Mutating a nanobody against a sugar transporter subunit

The starting design was a nanobody (VHH) modeled against the helices and loops of PTS sugar transporter subunit IIA from Georgenia, which it met with all three CDRs and part of its framework. All structures and outcomes here were computed, not measured. Residues are numbered sequentially along each chain, not by an antibody scheme.

Target: MTAQAGPDEAAGGVPVRASFLRAAEDWRDGVRAAARLLVDLGTADEAYVDACVSTVEEHGPYIVLTPGVALAHARAEPGTTTEGLAAVRLGEPVRFGHPTNDPVDVVLAFSSGGSHMEMIRAMGKALTGGLADRLREADDVTAAERALAEAVRHG

Starting design: QVQLQESGGGLVQPGGSLRLSCAASGFISSSDLMSWVRQAPGEGREWVSSISDLFGIRYYADSVKGRFTIARDNVKNTLYLLMDSLKSDDTAVYYCARLDIFEVGGESWGQGTQVTVSS

Co-folded model of the target and the binder:
């Protein structure tokens, strides 16, 4: 279910990865699945995957930014992450406990080498511009990864 | 670093009310996520409620929705949890936490304040 990195790596873009899953057991499994794609890309480690889950456990579902979409991210130890963006599309949505945006069928995850502010702003613009529907409508992982690459390139 | 100090816990009867306060020693940005988290004896931590002015949203766990209200006073640099209709299941140590979602300054936790709901 894991796709290769997109063909545009030579242009210096943010590495992206997507996966389609029928279901996750719960929101924790959804977050882990998305964050683990960042490990596959080499932009994060397993400690970052754990941190993405822990921050929601400790602070609630603040990462569910728009209807059906979570953007998993966490603080990382300095020097342990670089920029990366991942998405998991779920056939069966999961609940995070968000008052208005549950349930979630698209779990995005990102890593960065510094401040999260620019990536959060870019993802907000991309989601307003229809990124979630493009991911839901993608025929395959390659199409989903192209949508992700466009989101970070134009953001 | 920001230091957080909770107060306002105590013993209360079921159906009663309490107001918890969390005073911050440093500046709390409007973009910081402020949370209440509780831990009952012998159990793990349970998220209760969060607030961030950046998103304009107040978040509540299902177990407290409709009974608890989170509020933030930026002039007094204080976070509140107004707890109504208290039940024995609300008995716990309540912690205040601050998360810098942009990673400047990190995460801070208070020492906790005990709330006991006993008939």
């Amino acid at each position: 279910m894991t796709a290769q990195a997109g063909p545009d790596e030579a242009a210096g873009g943010v590495p992206v990865r997507a996966s389609f899953l029928r279901a996750a057991e719960d929101w924790r499994d959804g977050v882990r699945a998305a964050a683990r794609l960042l490990v596959d890309l080499g932009t994060a480690d397993e400690a970052y995957v754990d941190a993405c889950v822990s921050t929601v456990e400790e602070h609630g579902p603040y990462i569910v930014l728009t209807p059906g979409v979570a953007l998993a991210h966490a603080r990382a130890e300095p020097g342990t992450t670089t920029e990366g963006l991942a998405a998991v599309r779920l056939g069966e949505p999961v609940r995070f406990g968000h008052p208005t945006n549950d349930p979630v069928d698209v779990v995005l995850a990102f890593s960065s080498g510094g401040s999260h502010m620019e990536m959060i702003r870019a993802m907000g613009k991309a989601l307003t511009g229809g990124l979630a529907d493009r991911l839901r409508e993608a025929d395959d992982v390659t199409a989903a990864e192209r949508a992700l690459a466009e989101a970070v390139r134009h953001g | 670093q920001v230091q957080l100090q909770e107060s306002g816990g105590g013993l209360v009867q079921p159906g009663g009310s309490l107001r918890l306060s969390c005073a911050a020693s440093g500046f709390i940005s409007s973009s910081d996520l402020m949370s209440w988290v509780r831990q009952a004896p012998g159990e793990g931590r349970e998220w209760v409620s969060s607030i961030s002015d950046l998103f304009g949203i107040r978040y509540y766990a299902d177990s407290v929705k409709g009974r608890f209200t989170i509020a933030r006073d930026n002039v007094k640099n204080t976070l509140y949890l107004l707890m109504d209709s208290l039940k024995s299941d609300d008995t716990a140590v309540y912690y205040c936490a601050r998360l810098d979602i942009f990673e400047v300054g990190g995460e801070s936790w208070g020492q906790g304040t005990q709330v006991t709901v006993s008939s």

Binder Leu33 and Leu99 rested against target His59 and Tyr62, while binder Ser35, Trp47, Ser50 and Glu107 hydrogen-bonded to that histidine or its backbone. Binder Trp47 and Trp109 touched target Glu58, and binder Phe102 lay against a helix bearing target Met117 and Ile120. Each variant was made from the best design so far, called the parent.

1. Binder serine 50 was changed to leucine and tyrosine 59 to threonine, both in CDR2. The serine had hydrogen-bonded to the backbone of target His59, and the tyrosine had covered target Pro61, Tyr62, His98 and Pro99. The pair was expected to weaken the complex greatly. No reliable binding position emerged. Losing the hydrogen bond, the broad aromatic surface or both could have been responsible.

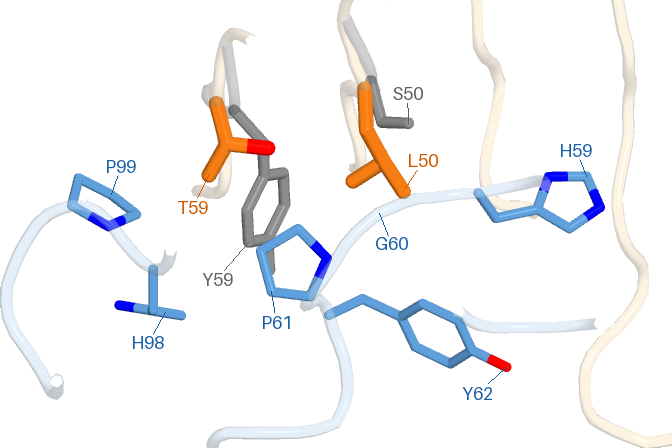
Serine 50 to leucine and tyrosine 59 to threonine on the parent's pose, with old side chains gray, new ones orange, and target His59, Gly60, Pro61, Tyr62, His98 and Pro99 blue. Dashes in these pictures mark polar contacts in a single prediction; a bond that most other predictions lack is treated as absent in the text.

2. Binder serine 31, a CDR1 residue without lasting target contact, became asparagine. The predicted hold on the target was tighter, and this variant became the parent. Asn31 also made no lasting contact, although binder Ile57 now touched target Pro99. Any benefit was probably indirect.

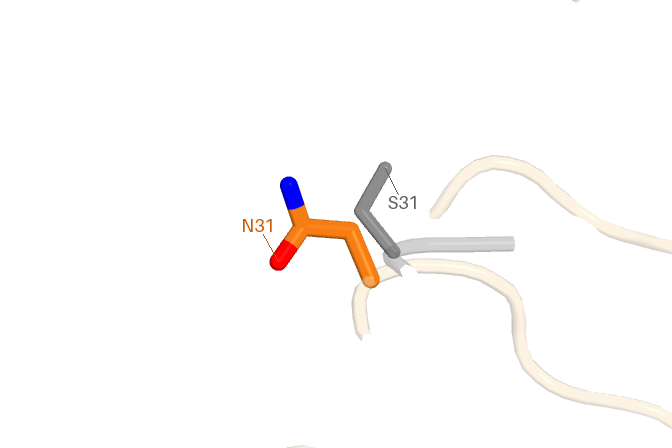
Serine 31 to asparagine, with no target residue near enough to draw.

3. Binder aspartate 100 in CDR3, which had no steady partner on the target, became asparagine. The variant was predicted to associate less readily than the parent. Asn100 found no partner either, while binder Phe102 gained a backbone hydrogen bond with target His116. These contacts did not explain the loss.

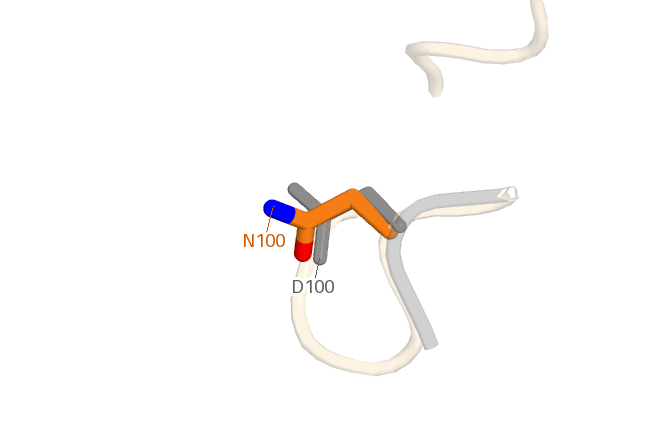
Aspartate 100 to asparagine, with no target residue within drawing range.

4. Binder leucine 33 in CDR1, which lay against target His59 and Tyr62, became asparagine. When this mutation was modeled, the complex was strongly destabilized. The binder could not be placed with confidence, suggesting that a polar amide was a poor substitute for hydrocarbon against the two rings.

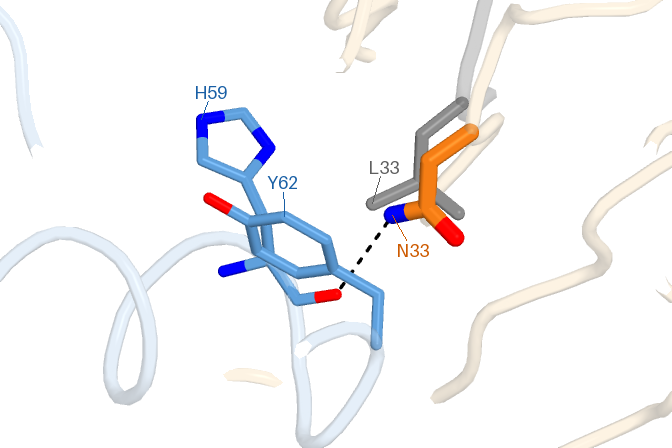
Leucine 33 to asparagine, beside target His59 and Tyr62.

5. Binder leucine 99, which met target His59 and Tyr62 from CDR3, became glutamine. The mutation was expected to weaken the complex severely, and no dependable arrangement was found. Burying an amide costs its hydrogen bonds to water, and this patch probably offered little in return.

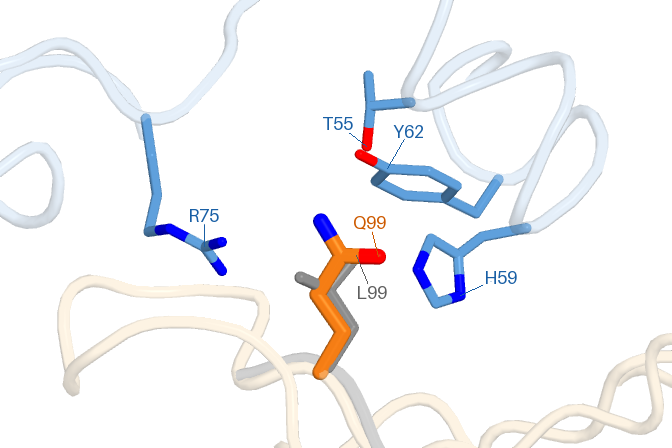
Leucine 99 to glutamine on the parent's pose, with target Thr55, His59, Tyr62 and Arg75.

6. In CDR3, binder glutamate 103 became glutamine and glycine 106 became aspartate. The glutamate had lacked steady contact, and the glycine had grazed target Arg75. The modeled hold was looser. Gln103 brushed target Met117, Asp106 made no lasting contact, and binder Glu107 lost its hydrogen bond to target His59. Moving the charge or restricting a flexible glycine position may have disturbed the loop.

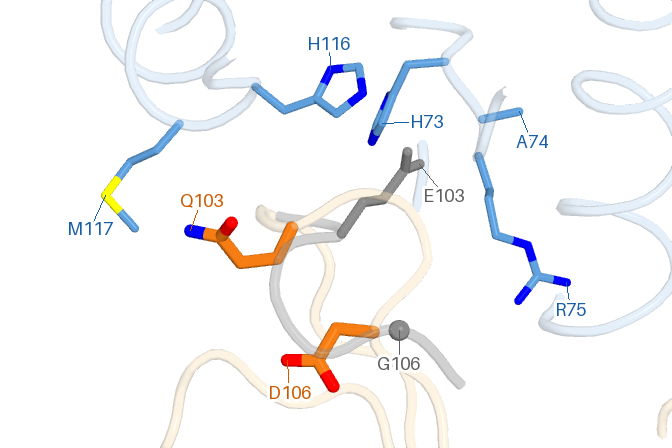
Glutamate 103 to glutamine and glycine 106 to aspartate, with target His73, Ala74, Arg75, His116 and Met117.

7. Binder leucine 33, in contact with target His59 and Tyr62, was changed to lysine. This variant was predicted to associate far less readily than the parent, and its placement was uncertain. As with asparagine, a water-seeking group probably did not suit a site of nonpolar packing.

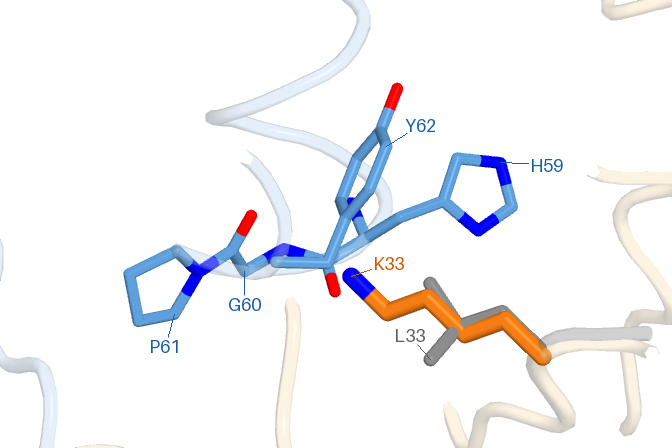
Leucine 33 to lysine on the parent's pose, with target His59, Gly60, Pro61 and Tyr62.

8. Binder phenylalanine 102, resting on target Met117 and Ile120, became leucine, and glycine 106, just reaching target Arg75, became aspartate. When these CDR3 mutations were modeled, the complex was destabilized. Leu102 kept both partners, while Asp106 had none. Binder Glu103 gained a hydrogen bond to target Ser115, but binder Ser35 lost its bond to target His59. Neither mutation could be blamed alone.

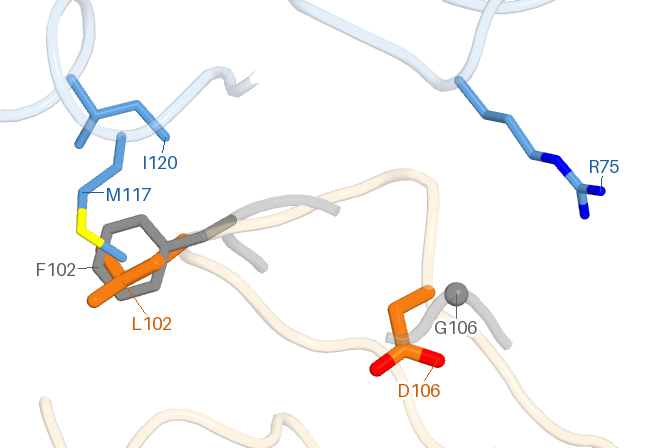
Phenylalanine 102 to leucine and glycine 106 to aspartate, with target Arg75, Met117 and Ile120.

9. Binder glutamate 103, which had no persistent target contact, became alanine. The mutation was expected to weaken the complex. Ala103 nevertheless touched target His116, and binder Phe102 gained a backbone hydrogen bond to the same residue. The lost negative charge may have mattered more than these additions, perhaps through attraction to nearby target Arg75.

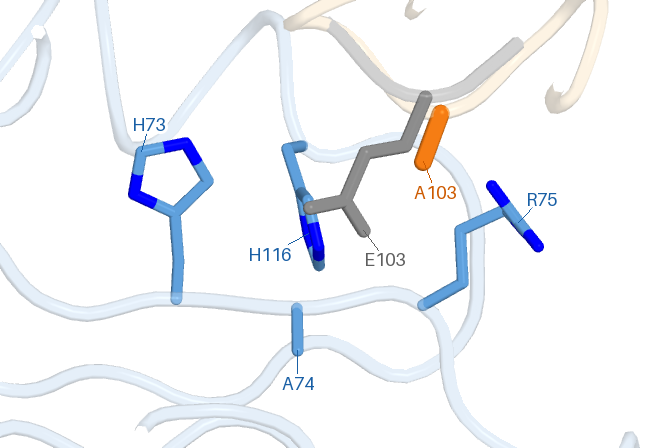
Glutamate 103 to alanine, with target His73, Ala74, Arg75 and His116.

10. Binder phenylalanine 102, lying against target Met117 and Ile120, became valine. The computed hold was much looser. Val102 touched target His116 and Met117 but no longer Ile120. Binder Glu103 gained hydrogen bonds to target Ser115 and the His116 backbone, while binder Ser35 lost its bond to target His59. Valine was probably too short to cover the hydrophobic patch, and the new polar contacts did not compensate.

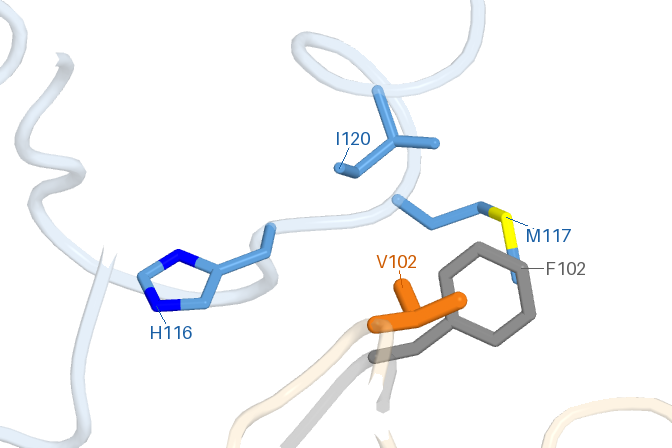
Phenylalanine 102 to valine, with target His116, Met117 and Ile120.

11. Binder phenylalanine 55 in CDR2, which leaned on target Leu65, became tyrosine. The variant was predicted to associate much less readily than the parent. Tyr55 kept that contact, but binder Tyr59 parted from target Pro99. So small a contact change did not readily explain so large a loss.

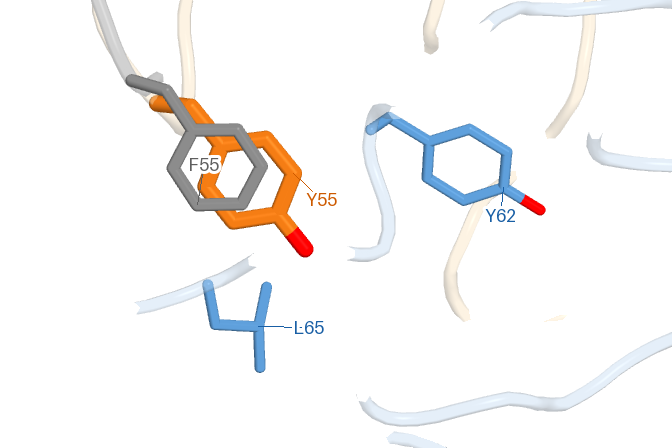
Phenylalanine 55 to tyrosine, with target Tyr62 and Leu65.

12. Binder valine 104 in CDR3, which only skimmed target Ser115, became tyrosine. In the model, the complex was destabilized. Tyr104 settled against target Gly114, where a large ring may have found too little nonpolar surface to repay the cost of accommodating it.

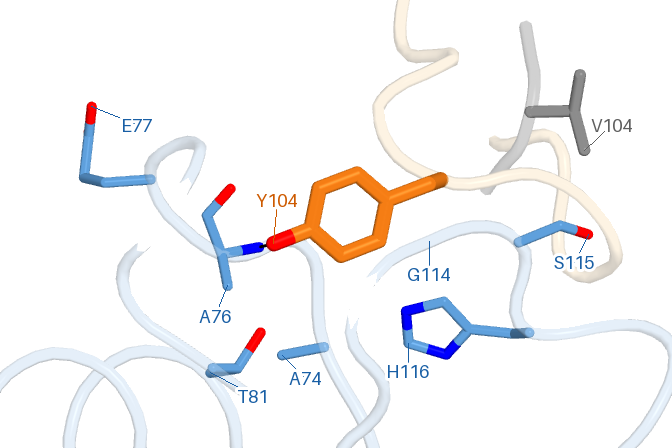
Valine 104 to tyrosine, with target residues including Gly114, Ser115 and His116.

13. Binder alanine 97, at the base of CDR3 and lightly touching target His59, became proline. This mutation was expected to weaken the complex. Pro97 met the histidine more fully, and binder Phe102 gained a backbone hydrogen bond with target His116. Proline restricts the backbone and lacks an amide hydrogen, so it may have strained the loop's base.

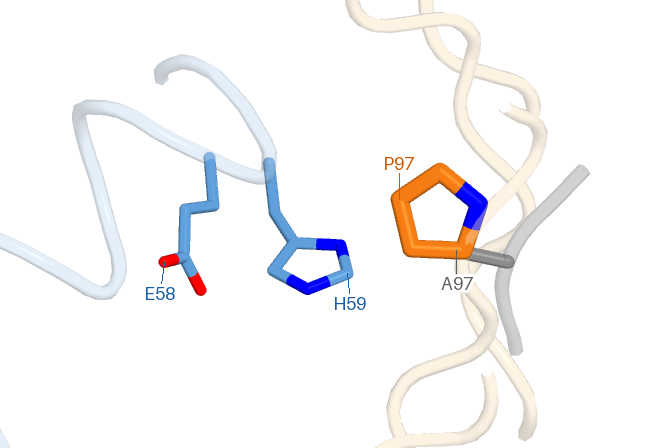
Alanine 97 to proline, with target Glu58 and His59.

14. Binder leucine 33, against target His59 and Tyr62, and binder phenylalanine 102, against target Met117 and Ile120, both became tyrosine. The predicted hold was far looser, with no trustworthy placement of the binder. Extra bulk at 33 or a hydroxyl in the nonpolar patch at 102 may have interfered, but the two effects were not separated.

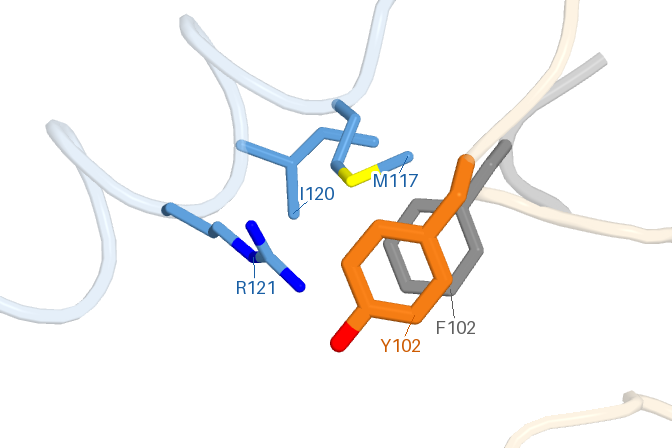
Phenylalanine 102 to tyrosine, with target Met117, Ile120 and Arg121.

15. Binder arginine 58 in CDR2, which grazed target Pro99, became lysine, and glutamate 103, without a steady partner, became aspartate. The variant was predicted to associate more readily than the parent and replaced it. Lys58 still only grazed the proline, whereas Asp103 lay against target His116 and hydrogen-bonded to it. The shorter acid plausibly kept the charge while positioning it better, although the lysine may also have contributed.

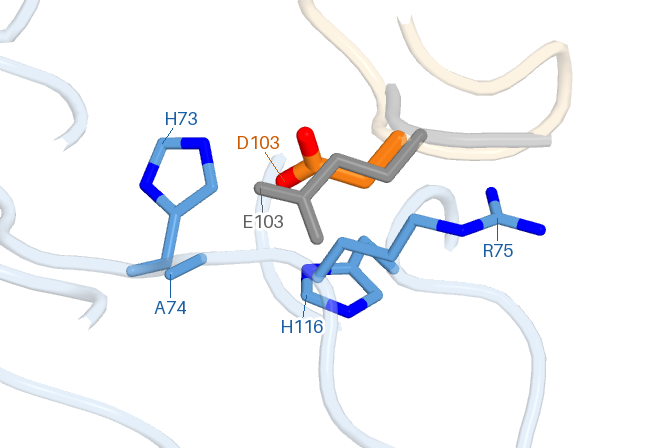
Glutamate 103 to aspartate, with target His73, Ala74, Arg75 and His116.

16. Binder phenylalanine 55, beside target Leu65, was changed to tyrosine in the new parent. When this was modeled, the complex was stabilized, and the variant became the parent. Tyr55 kept its contact, binder Phe102 gained a backbone hydrogen bond with target His116, and binder Asp103 reached target Arg75. The same mutation had fared very poorly in variant 11, so its effect apparently depended on binder Lys58, Asp103 or both.

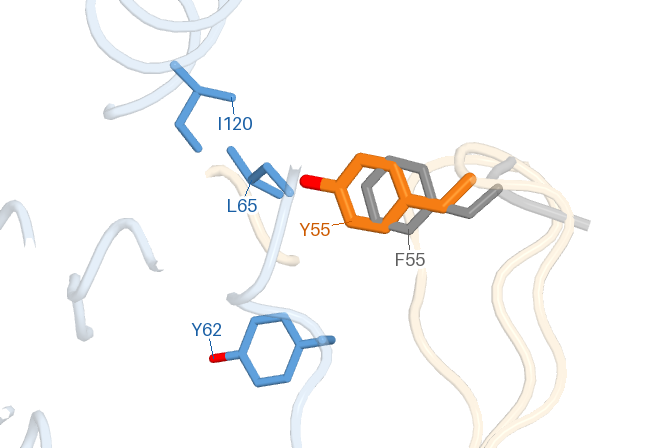
Phenylalanine 55 to tyrosine, with target Tyr62, Leu65 and Ile120.

17. Binder isoleucine 101 in CDR3, which rested on target Tyr62, became leucine. The mutation was expected to weaken the complex. Leu101 still met the ring, but a salt bridge between binder Asp62 and target Arg95 disappeared. The different branching may have shifted how the binder sat.

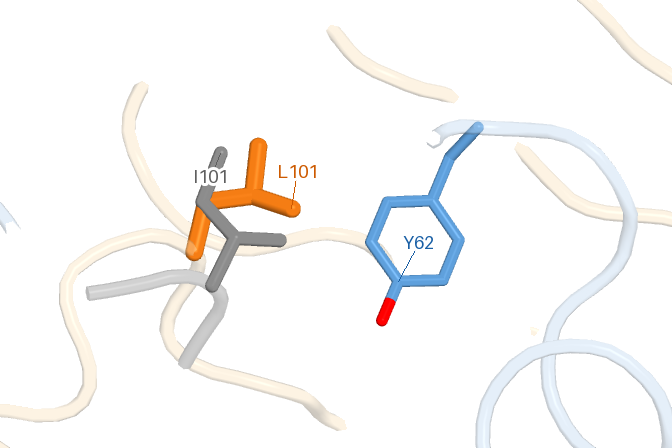
Isoleucine 101 to leucine, beside target Tyr62.

Variant 16 was the best overall, with a confidently modeled interface and far better predicted binding than the start. It carried serine 31 to asparagine, phenylalanine 55 to tyrosine, arginine 58 to lysine and glutamate 103 to aspartate.

Final design: QVQLQESGGGLVQPGGSLRLSCAASGFISSNDLMSWVRQAPGEGREWVSSISDLYGIKYYADSVKGRFTIARDNVKNTLYLLMDSLKSDDTAVYYCARLDIFDVGGESWGQGTQVTVSS

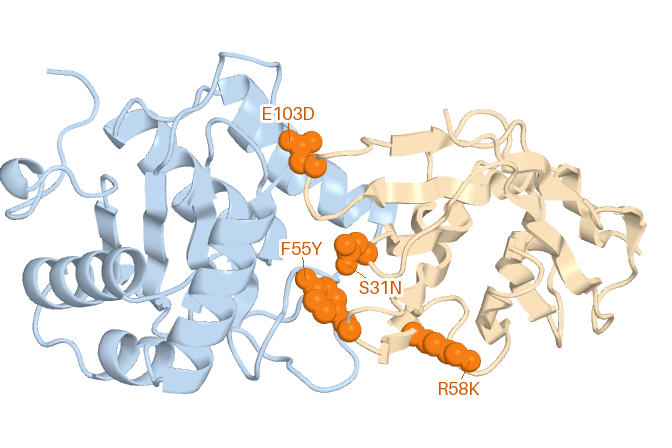
The final complex, with the target pale blue, the binder pale orange and side chains that differ from the start as orange spheres.

The predictions favored a binder that surrounded target His59 and Tyr62 with aliphatic side chains, namely leucines at 33 and 99 and isoleucine at 101. Binder Ser35, Ser50 and Glu107 supplied hydrogen bonds to the histidine, while binder Trp47, Tyr59 and Trp109 covered the neighboring surface with aromatic rings. Framework salt bridges joined binder Arg45 to target Glu58 and binder Asp62 to target Arg95, though neither was tested directly. At the second patch, the models favored binder Phe102 across target Met117 and Ile120, followed by an acid at 103, aspartate in the best design, beside target His116 and Arg75. Binder position 55 met target Leu65 with a ring, and tyrosine was favored there only once Lys58 and Asp103 were present.

The predictions disfavored polar replacements at binder positions 33 and 99, a small side chain at 102, neutralizing the acids at 100 or 103, proline at 97 and tyrosine at 104. Aspartate at 106 was also suspect, although it was never tried alone. Added contacts did not by themselves improve predicted binding, and every improvement left the residues around target His59 and Tyr62 unchanged.